# Reading a nanobody interface on a HicB-like antitoxin

The starting design was a 112-residue nanobody (VHH) modelled against a HicB-like antitoxin domain-containing protein from Lactobacillales. Nothing was measured in a laboratory: every structure and outcome here came from computational prediction. Numbering runs sequentially along each chain, without an antibody scheme.

Target sequence, possibly one domain of the protein: MVIYYAVFNFAEDGINVVFPDLDNAATFGENMHEALYMAKDLLAGWLINAEDEKEAFPVPSDHLSIPVAPEDLLIPIEIDLAFYRKKFNSKPIKKTLTIPSYLNDLGNEAKINFSATLTEALKEKLEV

Starting binder: EVQLVESGGGLVQAGGSLRLSCVASGIIIDDDYLAWYRQPPGNERDWVATIYEDRTGYADSVKGRFTVSRDNAKNTLYLQMNSLEPEDTATYYCWDLRNRIWGQGTLVTVSS

Folding the sequences together gives this model.
């Protein structure tokens, strides 16, 4: 588990997220839930790349050393790197399932990508 | 080898427009975190815009004037800059955030 502070800047169209310790790397979300998800994703990607390049992680600043405007929030972003490394490196596998035949028929008529639909539903249910 | 190469910078009058390009080689930029940053003379690098999948985010100072986009077929990131102001003078860098790779930068000078 690692923690880095991010500055959340609230705009009319969403939330901008900046990591001062990651060379001001920035992301965004339409709301707090998405901004937190995107912040964790960016932080994980940054640190995993640094680890793969055999570079030291930036030293995390404490909350007192990061300047924050009055309307901004300073939010600690905690991630499990082992989890994110699995998430980023996972390869597709085959899984044999059964579904009701009427959904199979309707899905084929609508040209639904069953694998993509299942993946999306699982991500939502698992909150990943 | 992975490279990002910016182009399209130059001298422009205030109120003018420029379009910056960033061509990636050695990686496919589809669905990656790609961003534009700028470094004004004598200052630190500031975030300008980020694109991830079909979503975009902008710094408050450029909203409504700048547009980030990408063309996956050309493996190219773009920054359309309109209504340029002298405060937009900076070296502009494209950045692949996950791979932590910078381009060499392209200079934009906006004269009053």
């Amino acid at each position: 588990m690692v923690i880095y502070y991010a500055v959340f800047n609230f705009a009319e169209d969403g939330i901008n997220v900046v990591f001062p310790d990651l060379d001001n790397a920035a992301t965004f979300g339409e709301n707090m839930h998405e901004a937190l998800y995107m912040a964790k994703d960016l932080l994980a990607g940054w640190l995993i790349n640094a680890e793969d390049e055999k570079e030291a992680f930036p030293v995390p600043s404490d909350h007192l050393s990061i300047p924050v405007a009055p309307e901004d929030l300073l939010i600690p972003i905690e991630i499990d790197l082992a989890f994110y490394r699995k998430k980023f490196n996972s390869k597709p596998i085959k899984k044999t399932l059964t579904i009701p035949s009427y959904l199979n028929d309707l899905g084929n008529e609508a040209k639904i990508n069953f694998s993509a639909t299942l993946t999306e539903a699982l991500k939502e249910k698992l909150e990943v | 080898e992975v490279q990002l190469v910016e182009s399209g910078g130059g001298l422009v009058q205030a109120g003018g427009s420029l379009r910056l390009s960033c061509v990636a080689s050695g990686i496919i930029i589809d669905d990656d975190y790609l961003a534009w940053y700028r470094q004004p003379p004598g200052n630190e690098r500031d975030w300008v815009a980020t694109i991830y999948e079909d979503r975009t985010g902008y710094a408050d100072s450029v909203k409504g004037r700048f547009t980030v986009s990408r063309d996956n077929a050309k493996n190219t990131l773009y920054l359309q800059m309109n209504s340029l102001e002298p405060e937009d003078t900076a070296t502009y860098y494209c950045w692949d955030l996950r791979n932590r790779i910078w381009g060499q930068g392209t200079l934009v000078t906006v004269s009053s």

The binder lay across a strand and a helix of the target. Along the strand, binder Y37 and T50 hydrogen-bonded to the target backbone at N24 and A26, while W47 rested against target N16 and A26. On the helix, binder Y33 and Y52 met target M38, L97 met target L42, and R100 reached target W46, N49 and A50. Binder W95 lay against target D23, A25 and W46. Salt bridges joined binder R55, K63, R98 and R100 to target E34, D13, D41 and E55, respectively.

Each variant was built on the best design so far, called the baseline. Mutations always refer to the binder.

## The loops around target M38 and D41

The first variant, with I29L in CDR1 and E53D in CDR2, was a weaker predicted hit than the baseline. Neither original residue touched the target consistently, yet the variant could not be placed with confidence. The contacts did not explain this, though even conservative changes can alter a loop's shape.

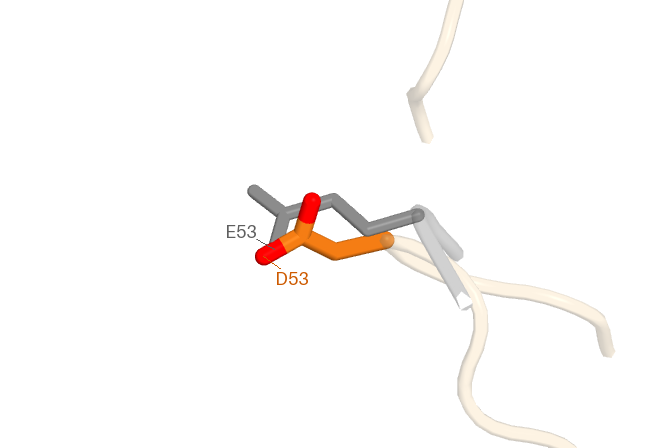
E53D is overlaid on the earlier pose, with the old side chain gray, the new one orange, and no target residue (blue in these close-ups) near enough to draw. Dashes in these pictures mark polar contacts in a single prediction; only those that persist from model to model count as bonds in the text.

The binder bearing Y33M in CDR1 and R98K in CDR3 outperformed the baseline by a wide margin in the predictions. Y33 had leaned on target M38 and hydrogen-bonded to D41, whereas M33 lay against target L42. K98 kept arginine's salt bridge to target D41 and its contact with G45, while trading F88 for L42. A flexible, nonpolar methionine plausibly suited that leucine, but neither mutation could be credited alone. Both entered the baseline.

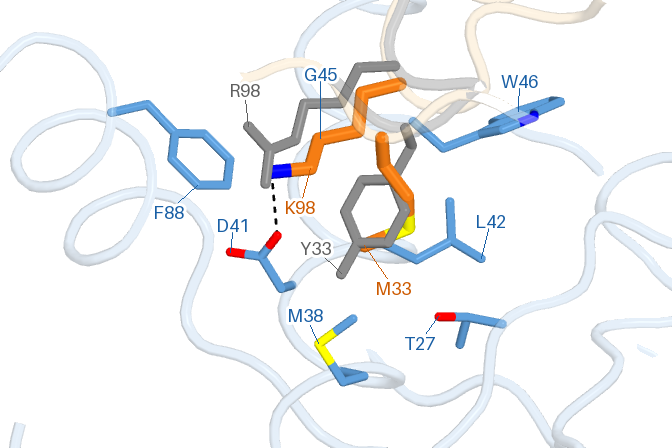
Y33M and R98K are shown with target T27, M38, D41, L42, G45, W46 and F88.

The predicted effect of T50H, Y52H and R55K, all in CDR2, was a large reduction in binding relative to the new baseline. T50 had bonded to the backbone of target A26, Y52 had engaged M38 and D41, and R55 had paired with E34. No reliable pose emerged. An imidazole ring may have been too bulky for threonine's place beside the strand, though any of the mutations could have been responsible.

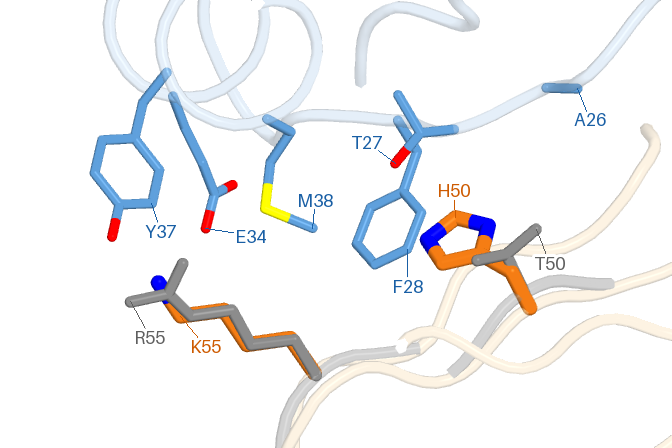
R55K and T50H are overlaid on the earlier pose near target A26, T27, F28, E34, Y37 and M38.

## CDR3 near target W46 and N49

With R100W alone, the predicted result was a large loss of binding. Arginine had lain along target W46, N49 and A50, hydrogen-bonded to N49 and formed a salt bridge with E55. Tryptophan still touched the helix at target G45, W46 and N49, but made none of those polar bonds. Binder Y37 and T50 also lost their hydrogen bonds to target N24 and A26, respectively. Extra packing elsewhere apparently could not replace a side chain combining reach with a charged tip, and R100 stayed.

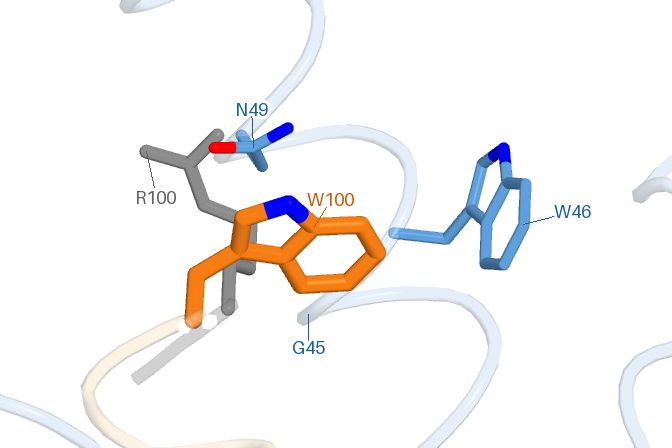
R100W is shown beside target G45, W46 and N49, with the old binder overlaid on the new pose.

The binder with N99R, next door, was a stronger predicted hit than the baseline. Both asparagine and arginine only grazed target N49, so direct contacts did not account for the gain. Added positive charge might have suited this acidic target, but that was only an inference. N99R was carried forward.

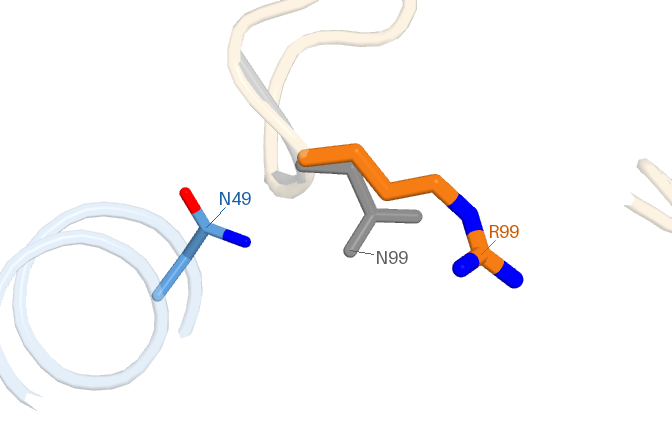
N99R is shown beside target N49.

The variant bearing R55Y, W95S and R100E was predicted to underperform the baseline badly. It had no dependable pose. The mutations removed the charge paired with target E34, stripped away the ring resting on target D23 and A25, and put an acid where arginine had met target E55. Charge repulsion and lost packing were both plausible causes.

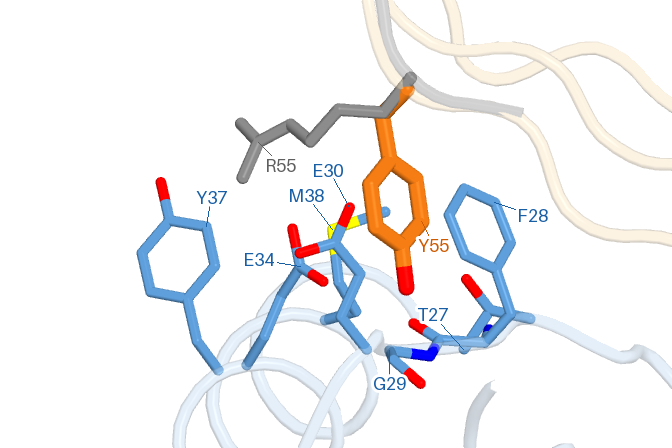
R55Y is overlaid on the earlier pose among target T27, F28, G29, E30, E34, Y37 and M38.

## The surface between target F28 and L42

The computed effect of R55N and T56V in CDR2, with L97I in CDR3, was an improvement in binding over the baseline. N55 stayed against target F28 but gave up the salt bridge to E34, showing that this ion pair was dispensable here. V56, like threonine, only brushed target F28, and I97 kept target L42 while releasing A25. Binder M33 and T50 gained contact with target T27, and Y52 let go of target D41. A slightly different seating against the strand may have helped. All three mutations joined the baseline, with their separate contributions unknown.

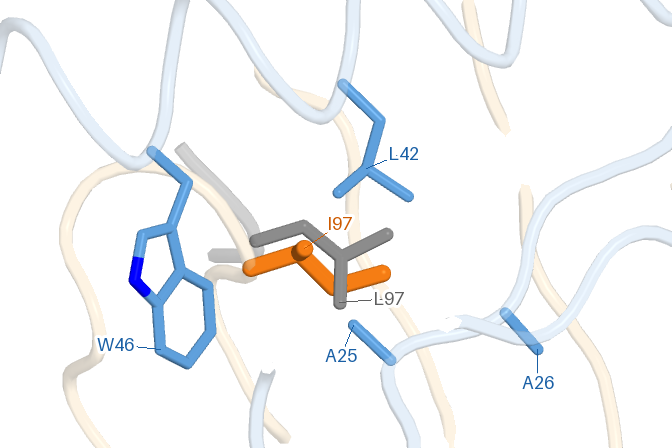
L97I is shown with target A25, A26, L42 and W46.

Adding G57S, Y58V and I97F brought a large predicted loss of binding. G57 and Y58 had made only glancing contact with target F28 and N16, respectively, while I97 had sat against target L42. The variant could not be positioned confidently. Enlarging position 57 or 97 may have crowded the interface, though a role for Y58V could not be excluded.

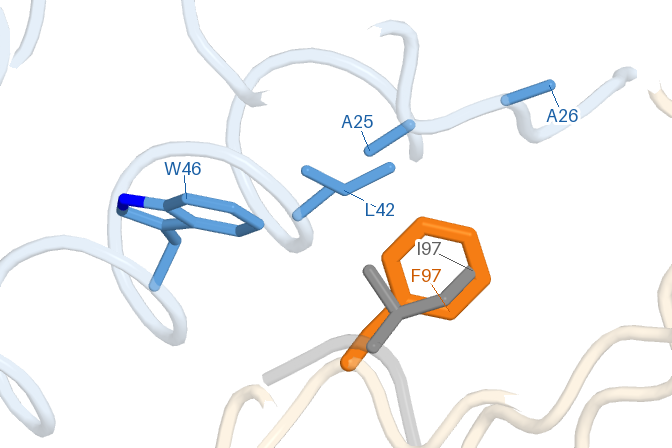
I97F is overlaid on the earlier pose near target A25, A26, L42 and W46.

The binder with Y58H, W95L and K98T was a much weaker predicted hit than the baseline. Position 58 remained marginal, but L95 held none of tryptophan's contacts with target D23, A25 and W46. Short, neutral T98 lost the salt bridge to target D41. The binder shifted, with T50 and N55 leaving target F28, and new hydrogen bonds from Y52 and E53 did not compensate. The smaller CDR3 side chains probably anchored it less well.

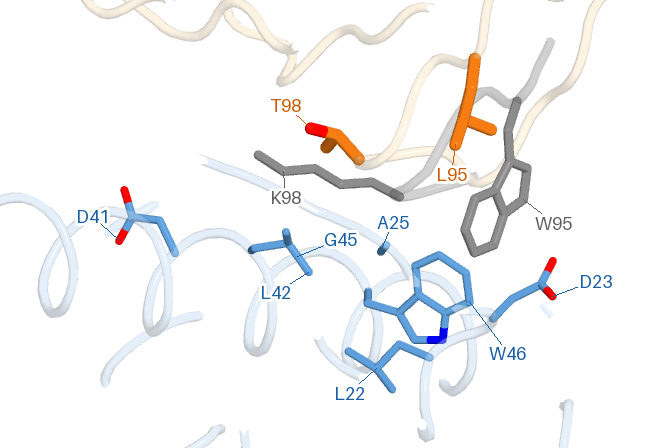
K98T and W95L are shown with target L22, D23, A25, D41, L42, G45 and W46.

The variant bearing V56T and K98R, both returns to starting residues, fell far below the baseline in the predictions. Position 56 still only skimmed target F28. R98 touched target G45 but lost the salt bridge to D41, and binder R100 lost its bond to the backbone of target N49. Arginine had reached D41 in the starting design, so its fit seemed to depend on its surroundings. V56T may also have contributed.

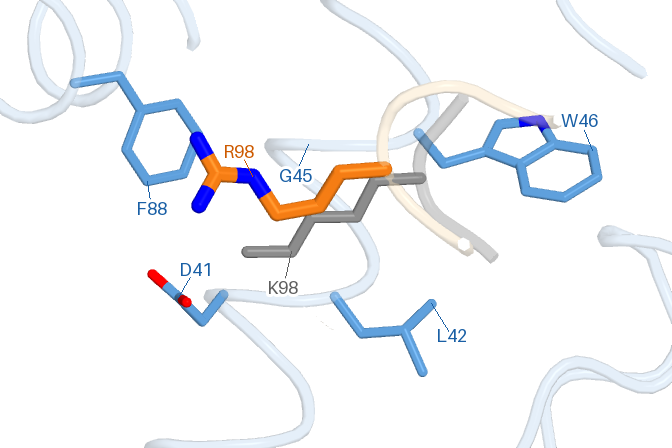
K98R is shown with target D41, L42, G45, W46 and F88.

## CDR2 and CDR1 along target T27 and F28

The predicted effect of Y52R and G57V was a steep reduction in binding against the baseline. By now, Y52 lay against target F28 and M38 and hydrogen-bonded to E34 and the F28 backbone. R52 kept that arrangement, with a salt bridge to E34, and V57 added contact with F28. However, binder T50 lost contact with target T27, and R100 lost its backbone bond to target N49. Attractive local contacts had apparently come at a cost to the overall fit.

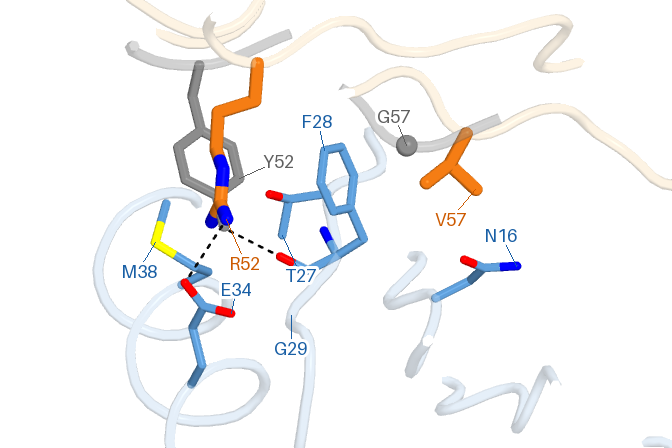
Y52R and G57V are shown with target N16, T27, F28, G29, E34 and M38.

With G57L alone, the predicted result was a large loss of binding. Leucine pressed against target N16 and F28, where glycine had hardly made contact, and binder T50 again lost target T27. A side chain here may have propped CDR2 away from the strand, or the loop may have needed glycine's backbone freedom. Either reading also fitted the variants containing serine and valine.

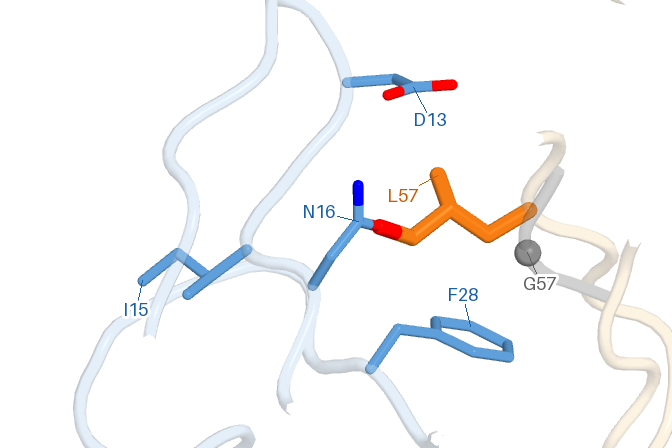
G57L is shown with target D13, I15, N16 and F28.

The binder with M33Y and V56T was a far weaker predicted hit than the baseline. Tyrosine kept methionine's contacts with target T27 and L42 and added hydrogen bonds to D41 and the M38 backbone, while T56 remained peripheral. Once more, binder T50 lost target T27 and R100 lost its backbone bond to target N49. The rigid ring may have disturbed the seating. Since V56T also accompanied K98R earlier, it could instead have contributed to both losses.

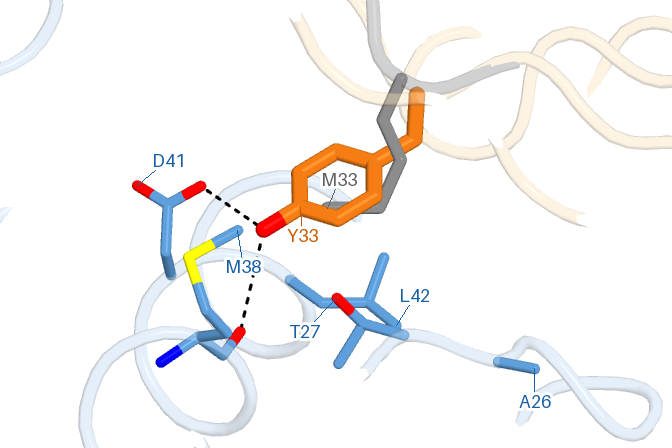
M33Y is shown with target A26, T27, M38, D41 and L42.

## Positions 50 and 97, between strand and helix

The variant bearing T50R, N55Y and K98R was predicted to underperform the baseline severely. T50 had fitted against target A26, T27 and F28, N55 against F28, and K98 against D41 and G45. All three side chains grew, and no trustworthy pose resulted. A long arginine plausibly overfilled position 50, but its effect was not isolated.

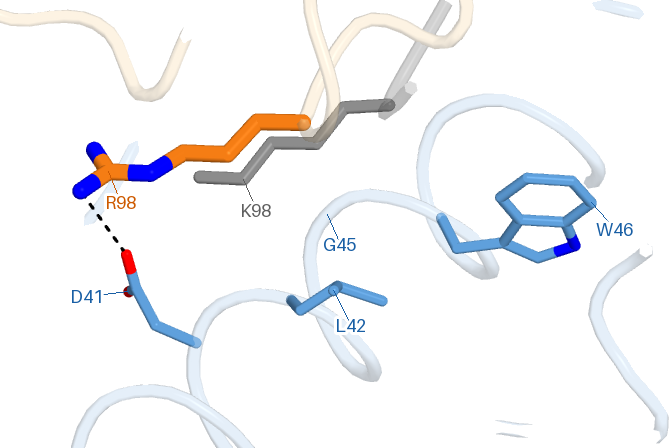
K98R is shown beside target D41, L42, G45 and W46.

The computed effect of T50S and I97T was a large reduction in binding relative to the baseline. Serine retained a hydroxyl but lacked threonine's methyl group, while T97 offered target L42 a smaller, more polar partner. With no convincing pose to inspect, lost nonpolar packing was a reasonable but unconfirmed explanation.

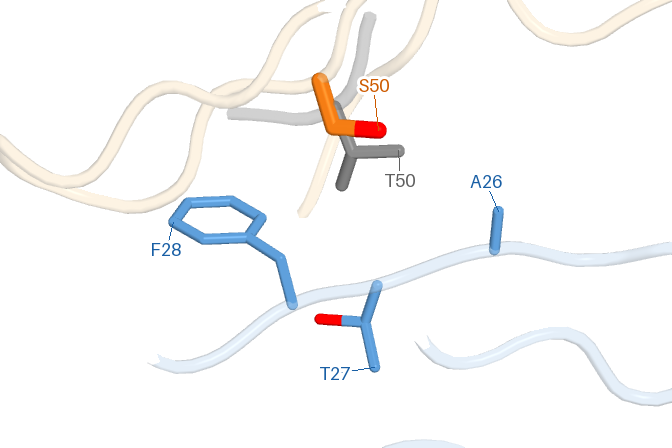
T50S is overlaid on the earlier pose beside target A26, T27 and F28.

With I97W alone, the predicted result was a large loss of binding. Isoleucine had nestled against target L42, whereas the tryptophan variant could not be placed reliably. The indole ring was probably too large. Together with the phenylalanine and threonine variants, this suggested a site suited to a medium-sized aliphatic residue.

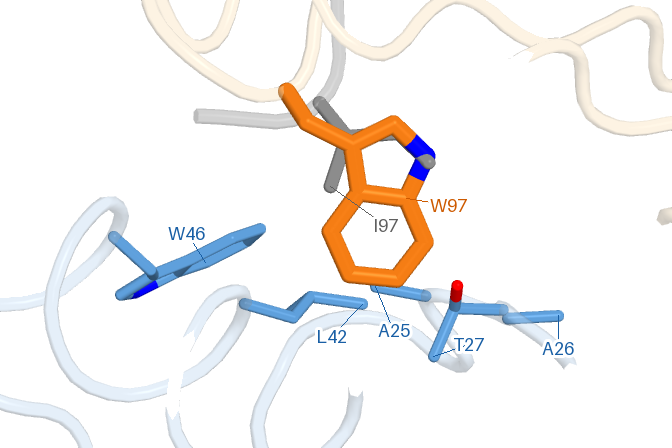
I97W is overlaid on the earlier pose among target A25, A26, T27, L42 and W46.

## What the target wants from a binder

The best design overall carried Y33M, R55N, T56V, L97I, R98K and N99R. It was predicted to bind far better than the start, with a confidently modelled interface.

Final binder: EVQLVESGGGLVQAGGSLRLSCVASGIIIDDDMLAWYRQPPGNERDWVATIYEDNVGYADSVKGRFTVSRDNAKNTLYLQMNSLEPEDTATYYCWDIKRRIWGQGTLVTVSS

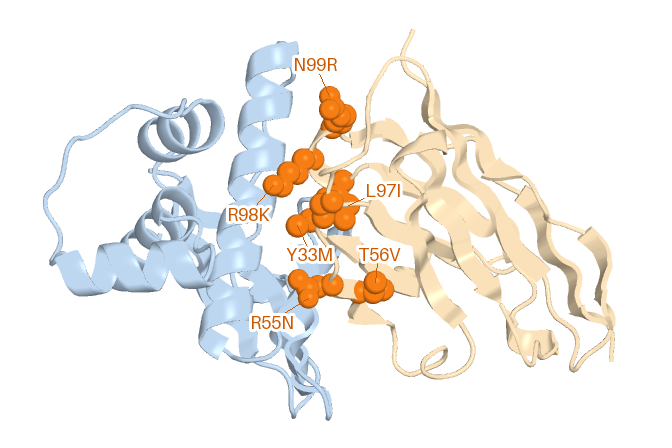
The whole final complex is shown with the target pale blue, the binder pale orange and the mutated side chains as orange spheres.

Along the target's strand, the predictions favored a close fit, with binder Y37, T50 and Y52 hydrogen-bonding to the backbone, W47 resting alongside and glycine at 57. Beside target L42, they favored nonpolar M33 and I97, with the broad ring of W95 covering target A25 and W46. Positive side chains suited the acidic sites: binder K63 at target D13, K98 at D41 and R100 at E55. Arginine also helped at binder position 99, for unclear reasons, while position 55 needed no charge.

The clearest things to avoid, each tested alone, were leucine at binder position 57 and tryptophan at 97 or 100. Combined mutations also cautioned against replacing T50 or shrinking W95 and K98. Added contacts often accompanied weaker predicted binding, so the predictions favored side chains that let the binder sit snugly on strand and helix together.